The target was a bacterial ABM domain-containing protein.

Target sequence: MHAMNVRVHIENGKIEDAAAVLKEQIMPVAANYPGFIENFLLVDAANSRIATLSVWQTEADAKAIYEDEGGLYQIALGKLKPFLAAPPDAWLGPVSQVKK

Starting antibody Fv, numbered sequentially along each chain: VH: DVQLQESGPSLVKPSQTLSLTCSVTGDSITGGFWSWIRKFPGNRLEYMGFVMHRNGTYYNPSLKSRISITRDTSKNQYYLDLNSVTTEDTATYYCANLMRFYWGQGTLVTVSA VL: DIVLTQSPATLSVTPGNSVSLSCRASQSVYRFLHWYQQKSHESPRLLIKYANELESGIPSRFSGSGSGTDFTLSINSVETEDFGMYFCQQDHYLLYTFGGGTKLEIK

The predicted pose of the binder on its target:
């Protein structure tokens, strides 16, 4: 399993709208990509930032959203652009799980 | 300049499969979200679904048992198959990329005995 | 599913007058509401995207307003080429949905 973490800093006053775009519009579409397992949204309203963590069956599955010209990552950037304070920061890695 | 063009039969008998082709020029279908939408008599529009990268799909739950959307990237075409049609499937069918606001011209398909 | 309710169903207008068309969503779609014009036997034509952004090449007599659940398409000084069908579309929630349309016709 591989996970992709994407972190965005949002212009002040726009965190709720940016979170709605990610949670309600983009992440449900992402769930239709082959190899999708799970997706998490973390909203830090106090510091005007959002992170997503998506979990995929393979590394290739995790990269597909980002490698696809005209795909979901580019669409999401276009829809979020009015809200972004800085370019997104993203990284990919293998999953290690520690159960309670 | 991106163009989408529907093709296929204009008449289909009940219980058969409705099969349509969308030919895309000016953009590659390898990426993006390539959709089918239909307009019924009376002007009601219905989103049917899409096909995307690595053949991922989304289908309208009301059609999920009957619909298949596939693609052939070597021909830059994508396809609609709607099984077990009835007269209620009579509509104008559009190919579209709604995320980029592209629409085809539409093709009327009549389902009649 | 998000229901988009357009009103009125038909709007008769004398050219030169101004009109407003309503689209109401069953829950908030934020700004992700788009307006199209469609004439008989043609592809839908995008007029307004994201509630209020005029599409390139569309006359400035068209404007959009609203957010959340209540949206308006306004046409100032209707011209004869403006007659036809108008519909709204939301792309905030998958399944994407469309309004029932408003027919704009000459009075």
């Amino acid at each position: 399993m591989h996970a992709m973490n994407v972190r965005v800093h949002i212009e002040n006053g726009k965190i709720e709208d940016a979170a709605a775009v990610l949670k309600e519009q983009i992440m449900p579409v992402a769930a239709n990509y082959p190899g999708f397992i799970e997706n998490f949204l973390l909203v830090d309203a106090a510091n005007s930032r959002i992170a997503t963590l998506s979990v995929w069956q393979t590394e290739a599955d995790a990269k597909a959203i980002y490698e696809d010209e005209g795909g979901l990552y580019q669409i999401a950037l276009g829809k979020l652009k009015p809200f972004l304070a800085a370019p997104p920061d993203a990284w990919l890695g293998p999953v290690s799980q520690v159960k309670k | 300049d991106v163009q989408l063009q529907e093709s296929g039969p204009s008449l289909v008998k009940p219980s058969q499969t409705l099969s349509l082709t969308c030919s895309v020029t000016g953009d590659s279908i390898t990426g993006g979200f390539w959709s089918w939408i239909r307009k019924f008599p009376g002007n009601r529009l219905e989103y049917m679904g899409f096909v995307m990268h690595r053949n991922g799909t989304y289908y309208n739950p009301s059609l999920k048992s009957r619909i298949s959307i596939t693609r052939d990237t070597s021909k830059n075409q994508y396809y609609l198959d709607l099984n077990s049609v009835t007269t209620e499937d009579t509509a104008t069918y559009y190919c579209a990329n709604l995320m980029r606001f592209y629409w085809g011209q539409g093709t009327l398909v009549t389902v009649s005995a | 599913d998000i229901v988009l309710t357009q009103s009125p169903a038909t709007l008769s207008v004398t050219p030169g007058n101004s009109v407003s068309l309503s689209c109401r969503a069953s829950q908030s779609v934020y700004r992700f509401l788009h307006w199209y014009q469609q004439k008989s036997h043609e592809s839908p034509r995008l007029l307004i995207k994201y509630a209020n952004e005029l599409e390139s090449g569309i006359p400035s007599r068209f404007s959009g307003s609203g957010s959340g659940t209540d949206f308006t398409l306004s046409i100032n000084s209707v011209e004869t080429e403006d007659f036809g069908m108008y519909f709204c579309q939301q792309d905030h929630y998958l399944l994407y949905t469309f309004g029932g349309g408003t027919k704009l016709e000459i009075k």

All structures and outcomes here are a model's predictions, and none was measured in a laboratory.

The first mutant was heavy-chain R54Y + light-chain Y93R. R54 had formed a salt bridge with target D61 and a hydrogen bond to the A60 backbone, while Y93 had hydrogen-bonded to target E24. For this pair, predicted binding was far lower than that of the starting design, which remained the baseline. No reliable pose emerged. Tyrosine cannot form a salt bridge, which may have contributed.

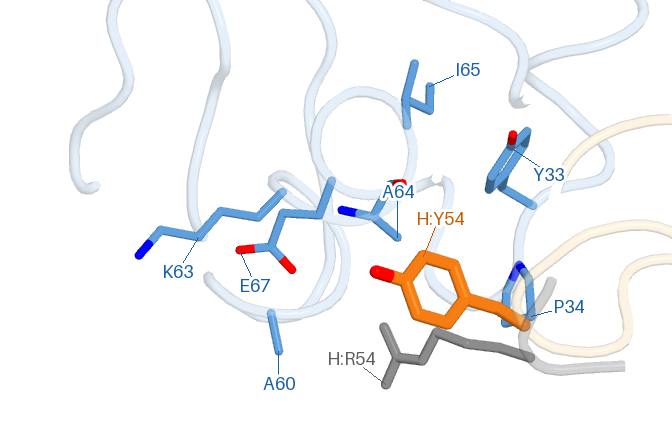
Heavy-chain R54Y overlaid on the baseline pose near target P34 and A60, with the old side chain gray, the new one orange and target residues blue. Here and below, any dashes link polar atoms that lie close in one sampled model; the discussion ignores those that don't recur across predictions.

In heavy-chain F33L + Y58E, the phenylalanine had nestled among target V29, Y33, G71, L72 and I75, and the tyrosine had rested against target N32. With these edits applied, binding was predicted to drop sharply. The model could not place the binder with confidence. Leucine may have filled the largely hydrophobic patch less well than a flat ring.

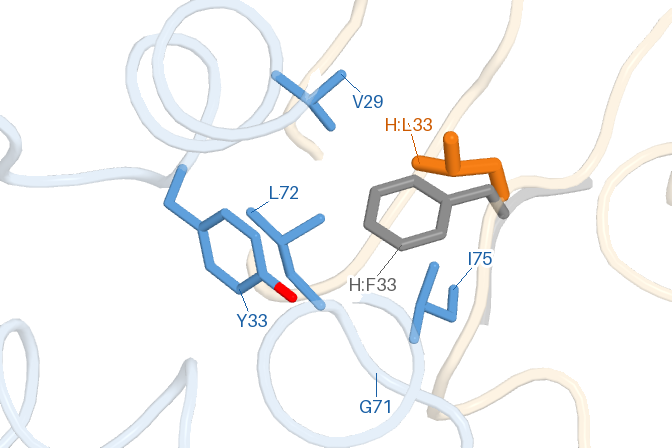
Heavy-chain F33L overlaid on the baseline pose among target V29, Y33, L72 and I75.

Heavy-chain M52A + light-chain F32H + H92R changed residues that had touched target N32 and Y33 (M52), V21 and Q25 (F32), and A20, E24 and Q25 (H92). Adding these edits was expected to make binding much weaker. The pose became uncertain. Alanine removed most of the methionine's packing surface, and arginine, although opposite in charge to target E24, may not have reproduced the histidine's hydrogen bonds.

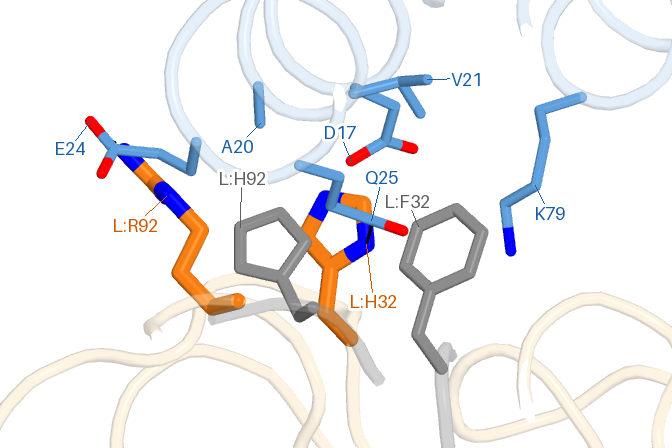
Light-chain H92R and F32H beside target V21, E24 and Q25.

Heavy-chain Y58K + light-chain D91S + L94S replaced a contact with target N32, a salt bridge to K79 and a hydrophobic contact with V29, respectively. The edits rendered the binder far less potent in the prediction. It adopted a different pose, in which K58 had no stable partner, S91 grazed target H9, and S94 met target A86 and formed a backbone hydrogen bond with A85. Losing both charge pairing and nonpolar surface probably undermined the original site.

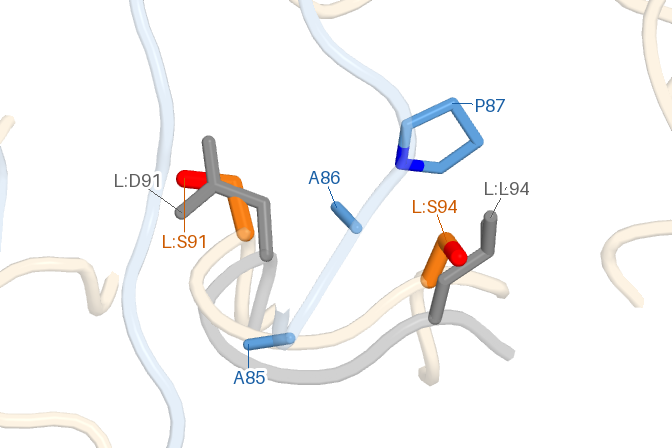
Light-chain L94S and D91S with target A85, A86 and P87, the baseline binder overlaid on the mutant's pose.

Next came heavy-chain T30S + F33P + Y58F. T30 had only brushed target D68, F33 had occupied the patch around L72 and I75, and Y58 had met N32. This mutant was predicted to engage the target far less tightly than the baseline, and it had no dependable pose. Proline, the most drastic edit, removed the ring and may have distorted CDR-H1.

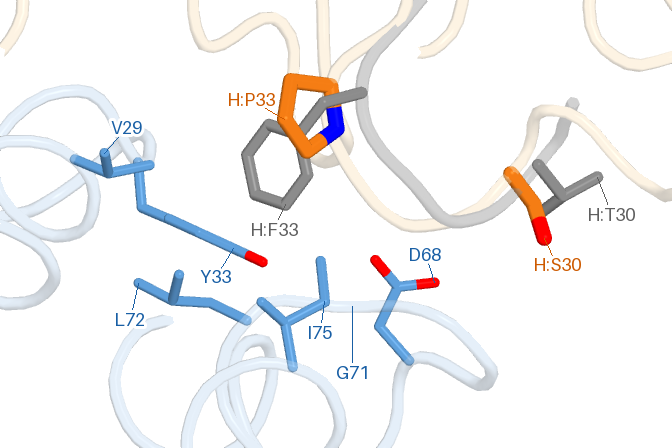
Heavy-chain F33P and T30S overlaid on the baseline pose near target D68, L72 and I75.

Heavy-chain H53A + light-chain H92F exchanged two histidines, the first lying against target A64 and D68, the second hydrogen-bonded to target E24 and Q25. For this mutant, computed binding was much lower. Its placement was unresolved. Neither new side chain can hydrogen-bond, a plausible handicap beside acidic and amide groups.

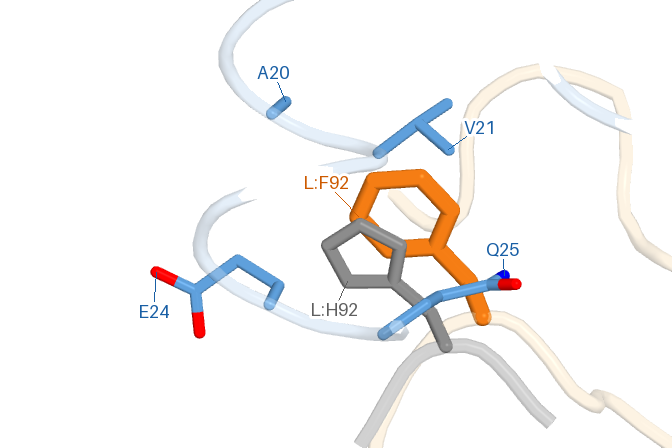
Light-chain H92F beside target A20, V21, E24 and Q25.

Heavy-chain M52A + light-chain F32H + H92W revisited the residues facing target Y33, V21 and E24, respectively. With these edits, binding was forecast to fall steeply, again without a trustworthy pose. Arginine, phenylalanine and tryptophan had now all appeared at light-chain 92 in poorer mutants. The site may have suited a compact polar ring, although the accompanying edits could also explain the losses.

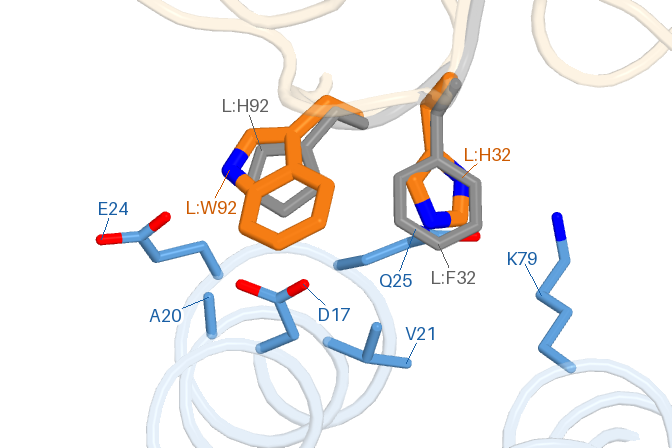
Light-chain H92W and F32H overlaid on the baseline pose near target V21, E24 and Q25.

Heavy-chain F33Y + F50L + light-chain Y30W altered aromatic residues that had contacted the target's L72–I75 patch, N32 and A20, respectively. Adding the edits was predicted to weaken binding greatly. No clear arrangement was found. Leucine, proline and tyrosine at heavy-chain 33 had each accompanied a loss, suggesting that both shape and nonpolar character mattered there.

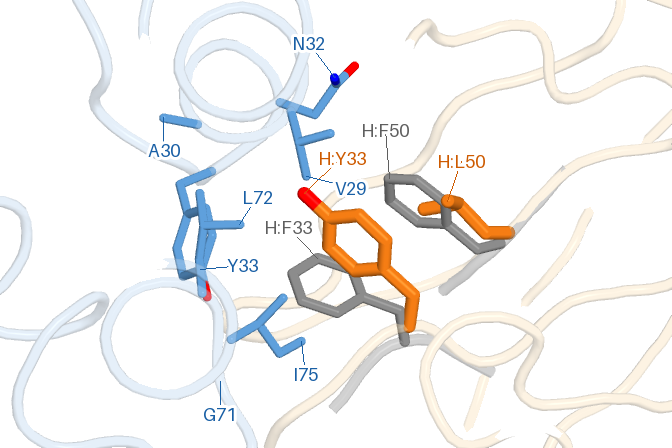
Heavy-chain F33Y and F50L overlaid on the baseline pose near target V29, N32, Y33 and L72.

In heavy-chain G32Q + M99I + light-chain D91W, G32 had shared a backbone hydrogen bond with target G70, M99 had touched V29 and I75, and D91 had paired with K79. The edits left the modelled binder much less potent, with its position in doubt. Like serine earlier, tryptophan at light-chain 91 removed the negative charge facing the target lysine, a likely cost.

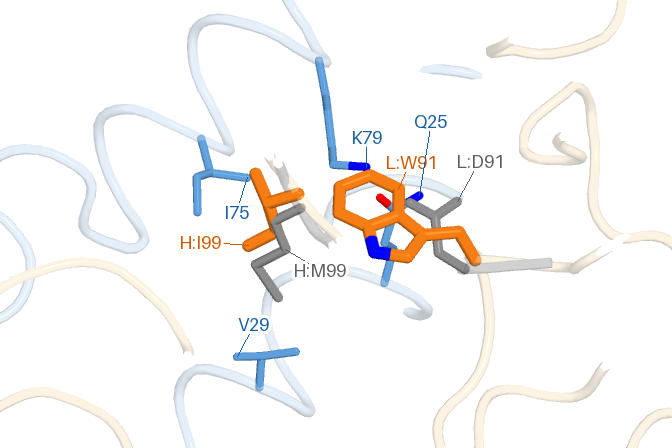
Light-chain D91W and heavy-chain M99I overlaid on the baseline pose near target V29, I75 and K79.

Heavy-chain F50L + light-chain R31D changed a ring that had leaned on target N32 and an arginine hydrogen-bonded to the target K79 backbone. The mutant was expected to engage the target much less tightly than the baseline. It yielded no credible pose. Aspartate is shorter than arginine and cannot normally donate a side-chain hydrogen bond, so that link was probably lost.

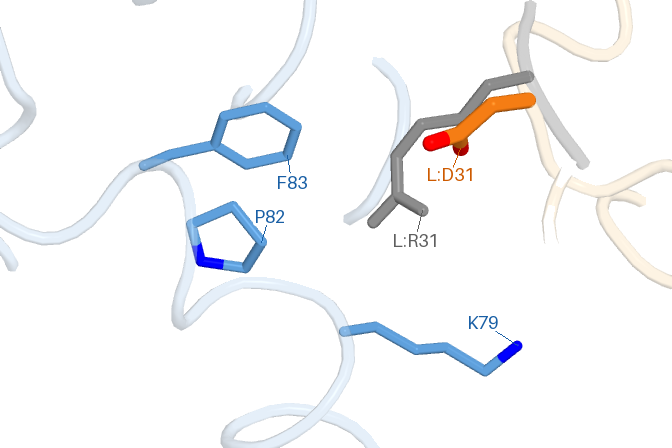
Light-chain R31D overlaid on the baseline pose near target K79, P82 and F83.

In heavy-chain G56N + light-chain Y30I + F32L, G56 had skimmed target N32 and P34, Y30 had touched A20, and F32 had lain against V21 and Q25. For this combination, predicted binding was higher, and the mutant became the baseline.

The pose shifted. Heavy-chain N56 met target Y33, light-chain I30 reached E16, and light-chain L32 contacted D17 and V21. Heavy-chain H53 gained hydrogen bonds to target Y33 and D68, and heavy-chain M52 reached V29, while heavy-chain F33 lost V29, Y33 and G71. The smaller CDR-L1 side chains may have let the binder settle differently against the target helix, but no edit was tested alone.

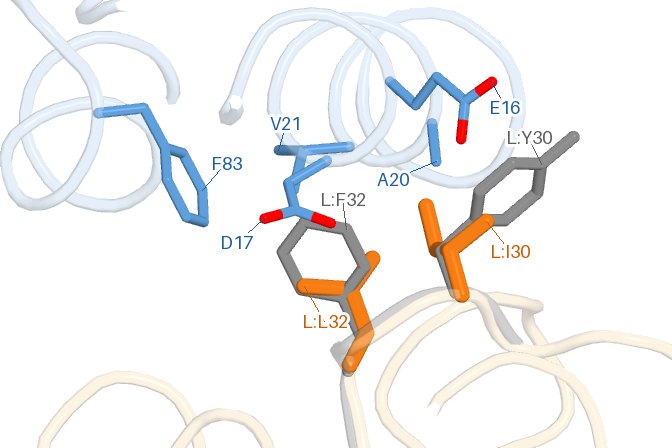
Light-chain F32L and Y30I near target E16, D17 and V21, the previous binder overlaid on the mutant's pose.

Heavy-chain H53N + R54L + light-chain R31K was built on this baseline. H53 had hydrogen-bonded to target Y33 and D68, R54 now formed a salt bridge with D68, and R31 formed one with D17. With these edits applied, binding was predicted to go down substantially. The pose could not be established. Lysine preserved a positive charge, but the heavy-chain edits probably loosened the hold on target D68.

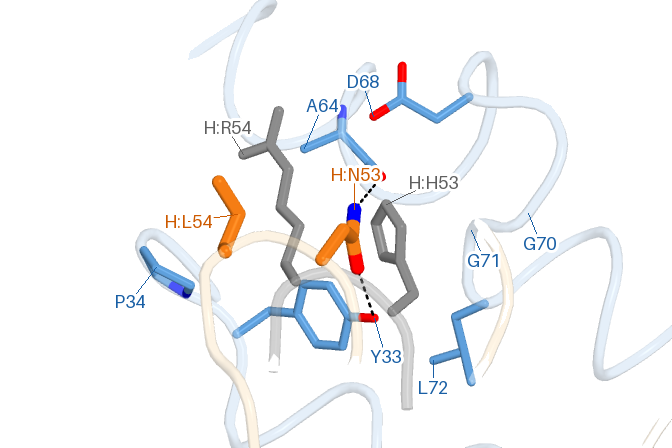
Heavy-chain H53N and R54L near target Y33, D68, G70 and G71.

Heavy-chain F33L + light-chain R31D combined two earlier edits in a new setting, where F33 rested on target I75 and R31 paired with target D17. Adding them was expected to make binding far weaker, and no firm pose was obtained. Aspartate would turn attraction to target D17 into repulsion, and leucine may again have packed less well.

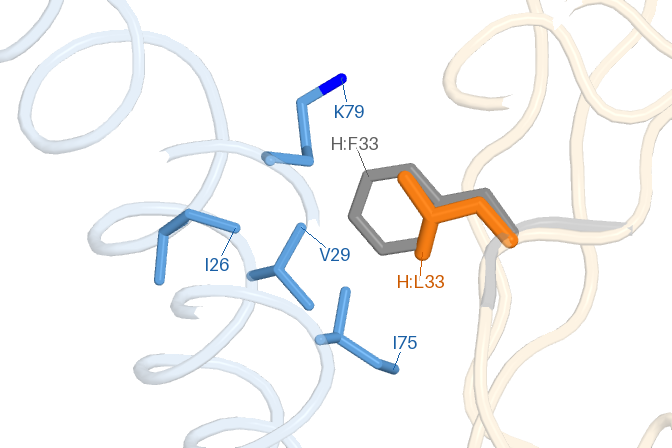
Heavy-chain F33L overlaid on the baseline pose near target V29, I75 and K79.

In heavy-chain H53S + M99V, the histidine had lain against target G70 and G71 while bonding to Y33 and D68, and the methionine had run alongside target K79. The edits rendered the binder far less potent by prediction, leaving its placement unsettled. Both shorter side chains probably fell short of their partners. As with alanine and asparagine, serine at heavy-chain 53 lacked the histidine's ring.

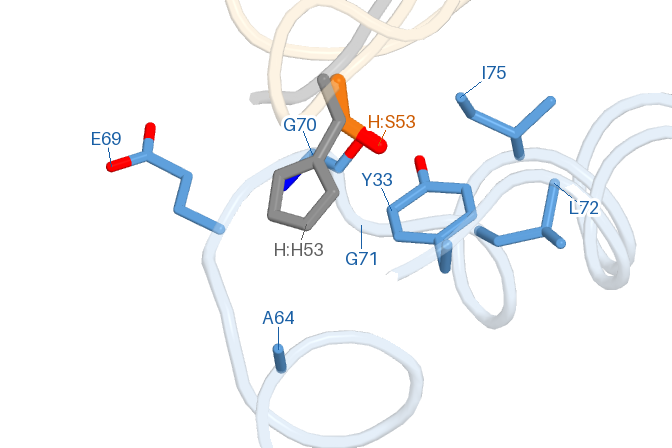
Heavy-chain H53S overlaid on the baseline pose near target Y33, G70 and G71.

Heavy-chain F50W + light-chain E53Q involved residues that had made only glancing contact with target V29 and K14, respectively. The mutant was computed to engage the target far less tightly than the baseline, with no convincing pose. Such marginal contacts did not explain so large a loss.

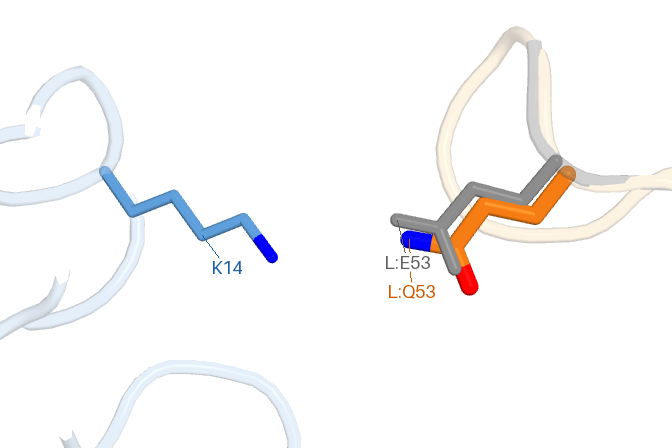
Light-chain E53Q overlaid on the baseline pose beside target K14.

In heavy-chain M52R + N56F, both original residues had touched target Y33, and M52 had also touched V29. For this pair, predicted binding was much lower. The complex was poorly defined. Arginine brought a charge to a hydrophobic surface, whereas alanine had earlier removed bulk, so heavy-chain 52 seemed to favor a long nonpolar side chain.

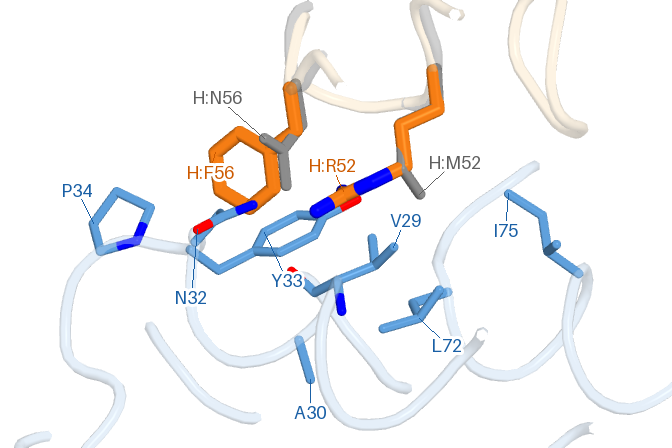
Heavy-chain M52R and N56F overlaid on the baseline pose near target V29, N32 and Y33.

Heavy-chain G32Y + light-chain Y96K replaced a glycine that had grazed target I75 and a tyrosine hydrogen-bonded to target Q25. With these edits applied, binding was predicted to go up, and the mutant became the baseline.

Heavy-chain Y32 still only brushed target I75. Light-chain K96 kept a hydrogen bond to target Q25 but sat near the like charge of target K79. Heavy-chain F33 gained contact with target L72 and light-chain L94 with V29, while light-chain H92 gained a backbone hydrogen bond to Q25 and light-chain D91 lost a hydrogen bond to it. The edited residues' own contacts did not explain the gain, which may have come from these neighboring adjustments.

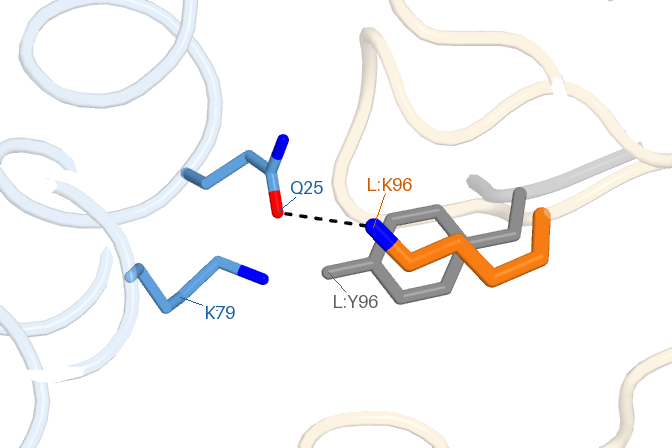
Light-chain Y96K beside target Q25 and K79.

Heavy-chain N56L + light-chain L94P changed residues that had contacted target Y33 (N56) and Q25 and V29 (L94). Adding these edits was predicted to weaken binding greatly, and the model settled on no pose, so they were not kept. Proline at light-chain 94, like serine before it, probably lacked leucine's reach toward target V29.

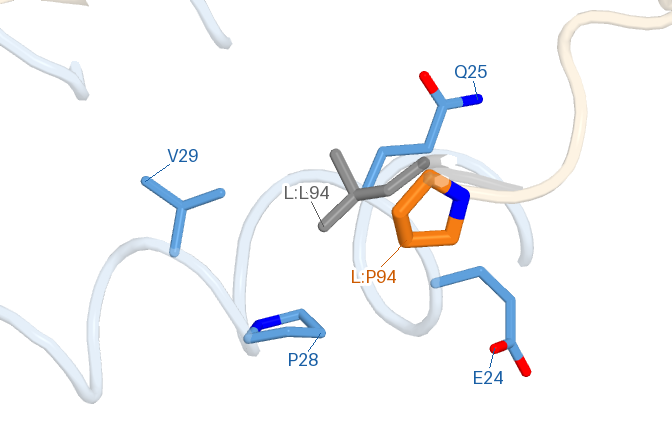
Light-chain L94P overlaid on the baseline pose near target Q25, P28 and V29.

The best design therefore carried heavy-chain G32Y + G56N and light-chain Y30I + F32L + Y96K. It was predicted to bind far better than the starting design, with a confidently modelled interface.

Final sequence: VH: DVQLQESGPSLVKPSQTLSLTCSVTGDSITGYFWSWIRKFPGNRLEYMGFVMHRNNTYYNPSLKSRISITRDTSKNQYYLDLNSVTTEDTATYYCANLMRFYWGQGTLVTVSA VL: DIVLTQSPATLSVTPGNSVSLSCRASQSVIRLLHWYQQKSHESPRLLIKYANELESGIPSRFSGSGSGTDFTLSINSVETEDFGMYFCQQDHYLLKTFGGGTKLEIK

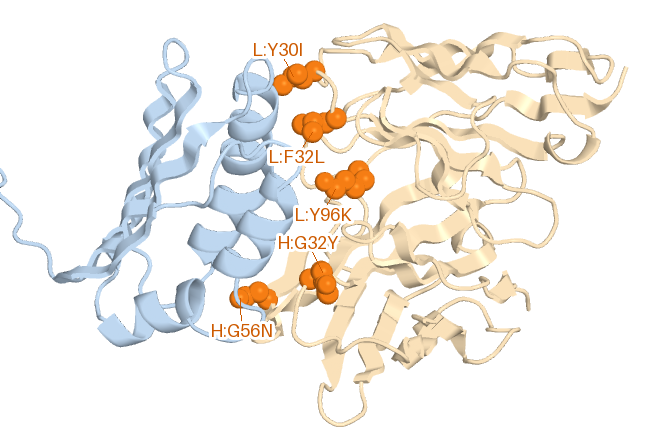
The final complex, with the target pale blue, the binder pale orange and side chains that differ from the start as orange spheres.

Because edits always came in groups, the preferences at individual positions remained inferences. The predictions favored nonpolar coverage of target V29, Y33, L72 and I75, shared among a phenylalanine at heavy-chain 33, methionines at heavy-chain 52 and 99, and a leucine at light-chain 94. Medium-sized aliphatic residues at light-chain 30 and 32 suited the surface from target E16 to V21, with L32 and light-chain Y50 also meeting target F83.

Around this packing, the predictions favored matched polar partners. Heavy-chain H53 hydrogen-bonded to target Y33 and D68, with heavy-chain N56 also against Y33. Arginines at heavy-chain 54 and light-chain 31 paired with target D68 and D17, and light-chain D91 paired with target K79. Light-chain H92, Y93 and K96 lined the target helix around A20, E24 and Q25. The predictions argued against removing or reversing the paired charges, replacing either histidine or heavy-chain F33, and shortening or adding charge to the hydrophobic side chains that covered target V29 and I75.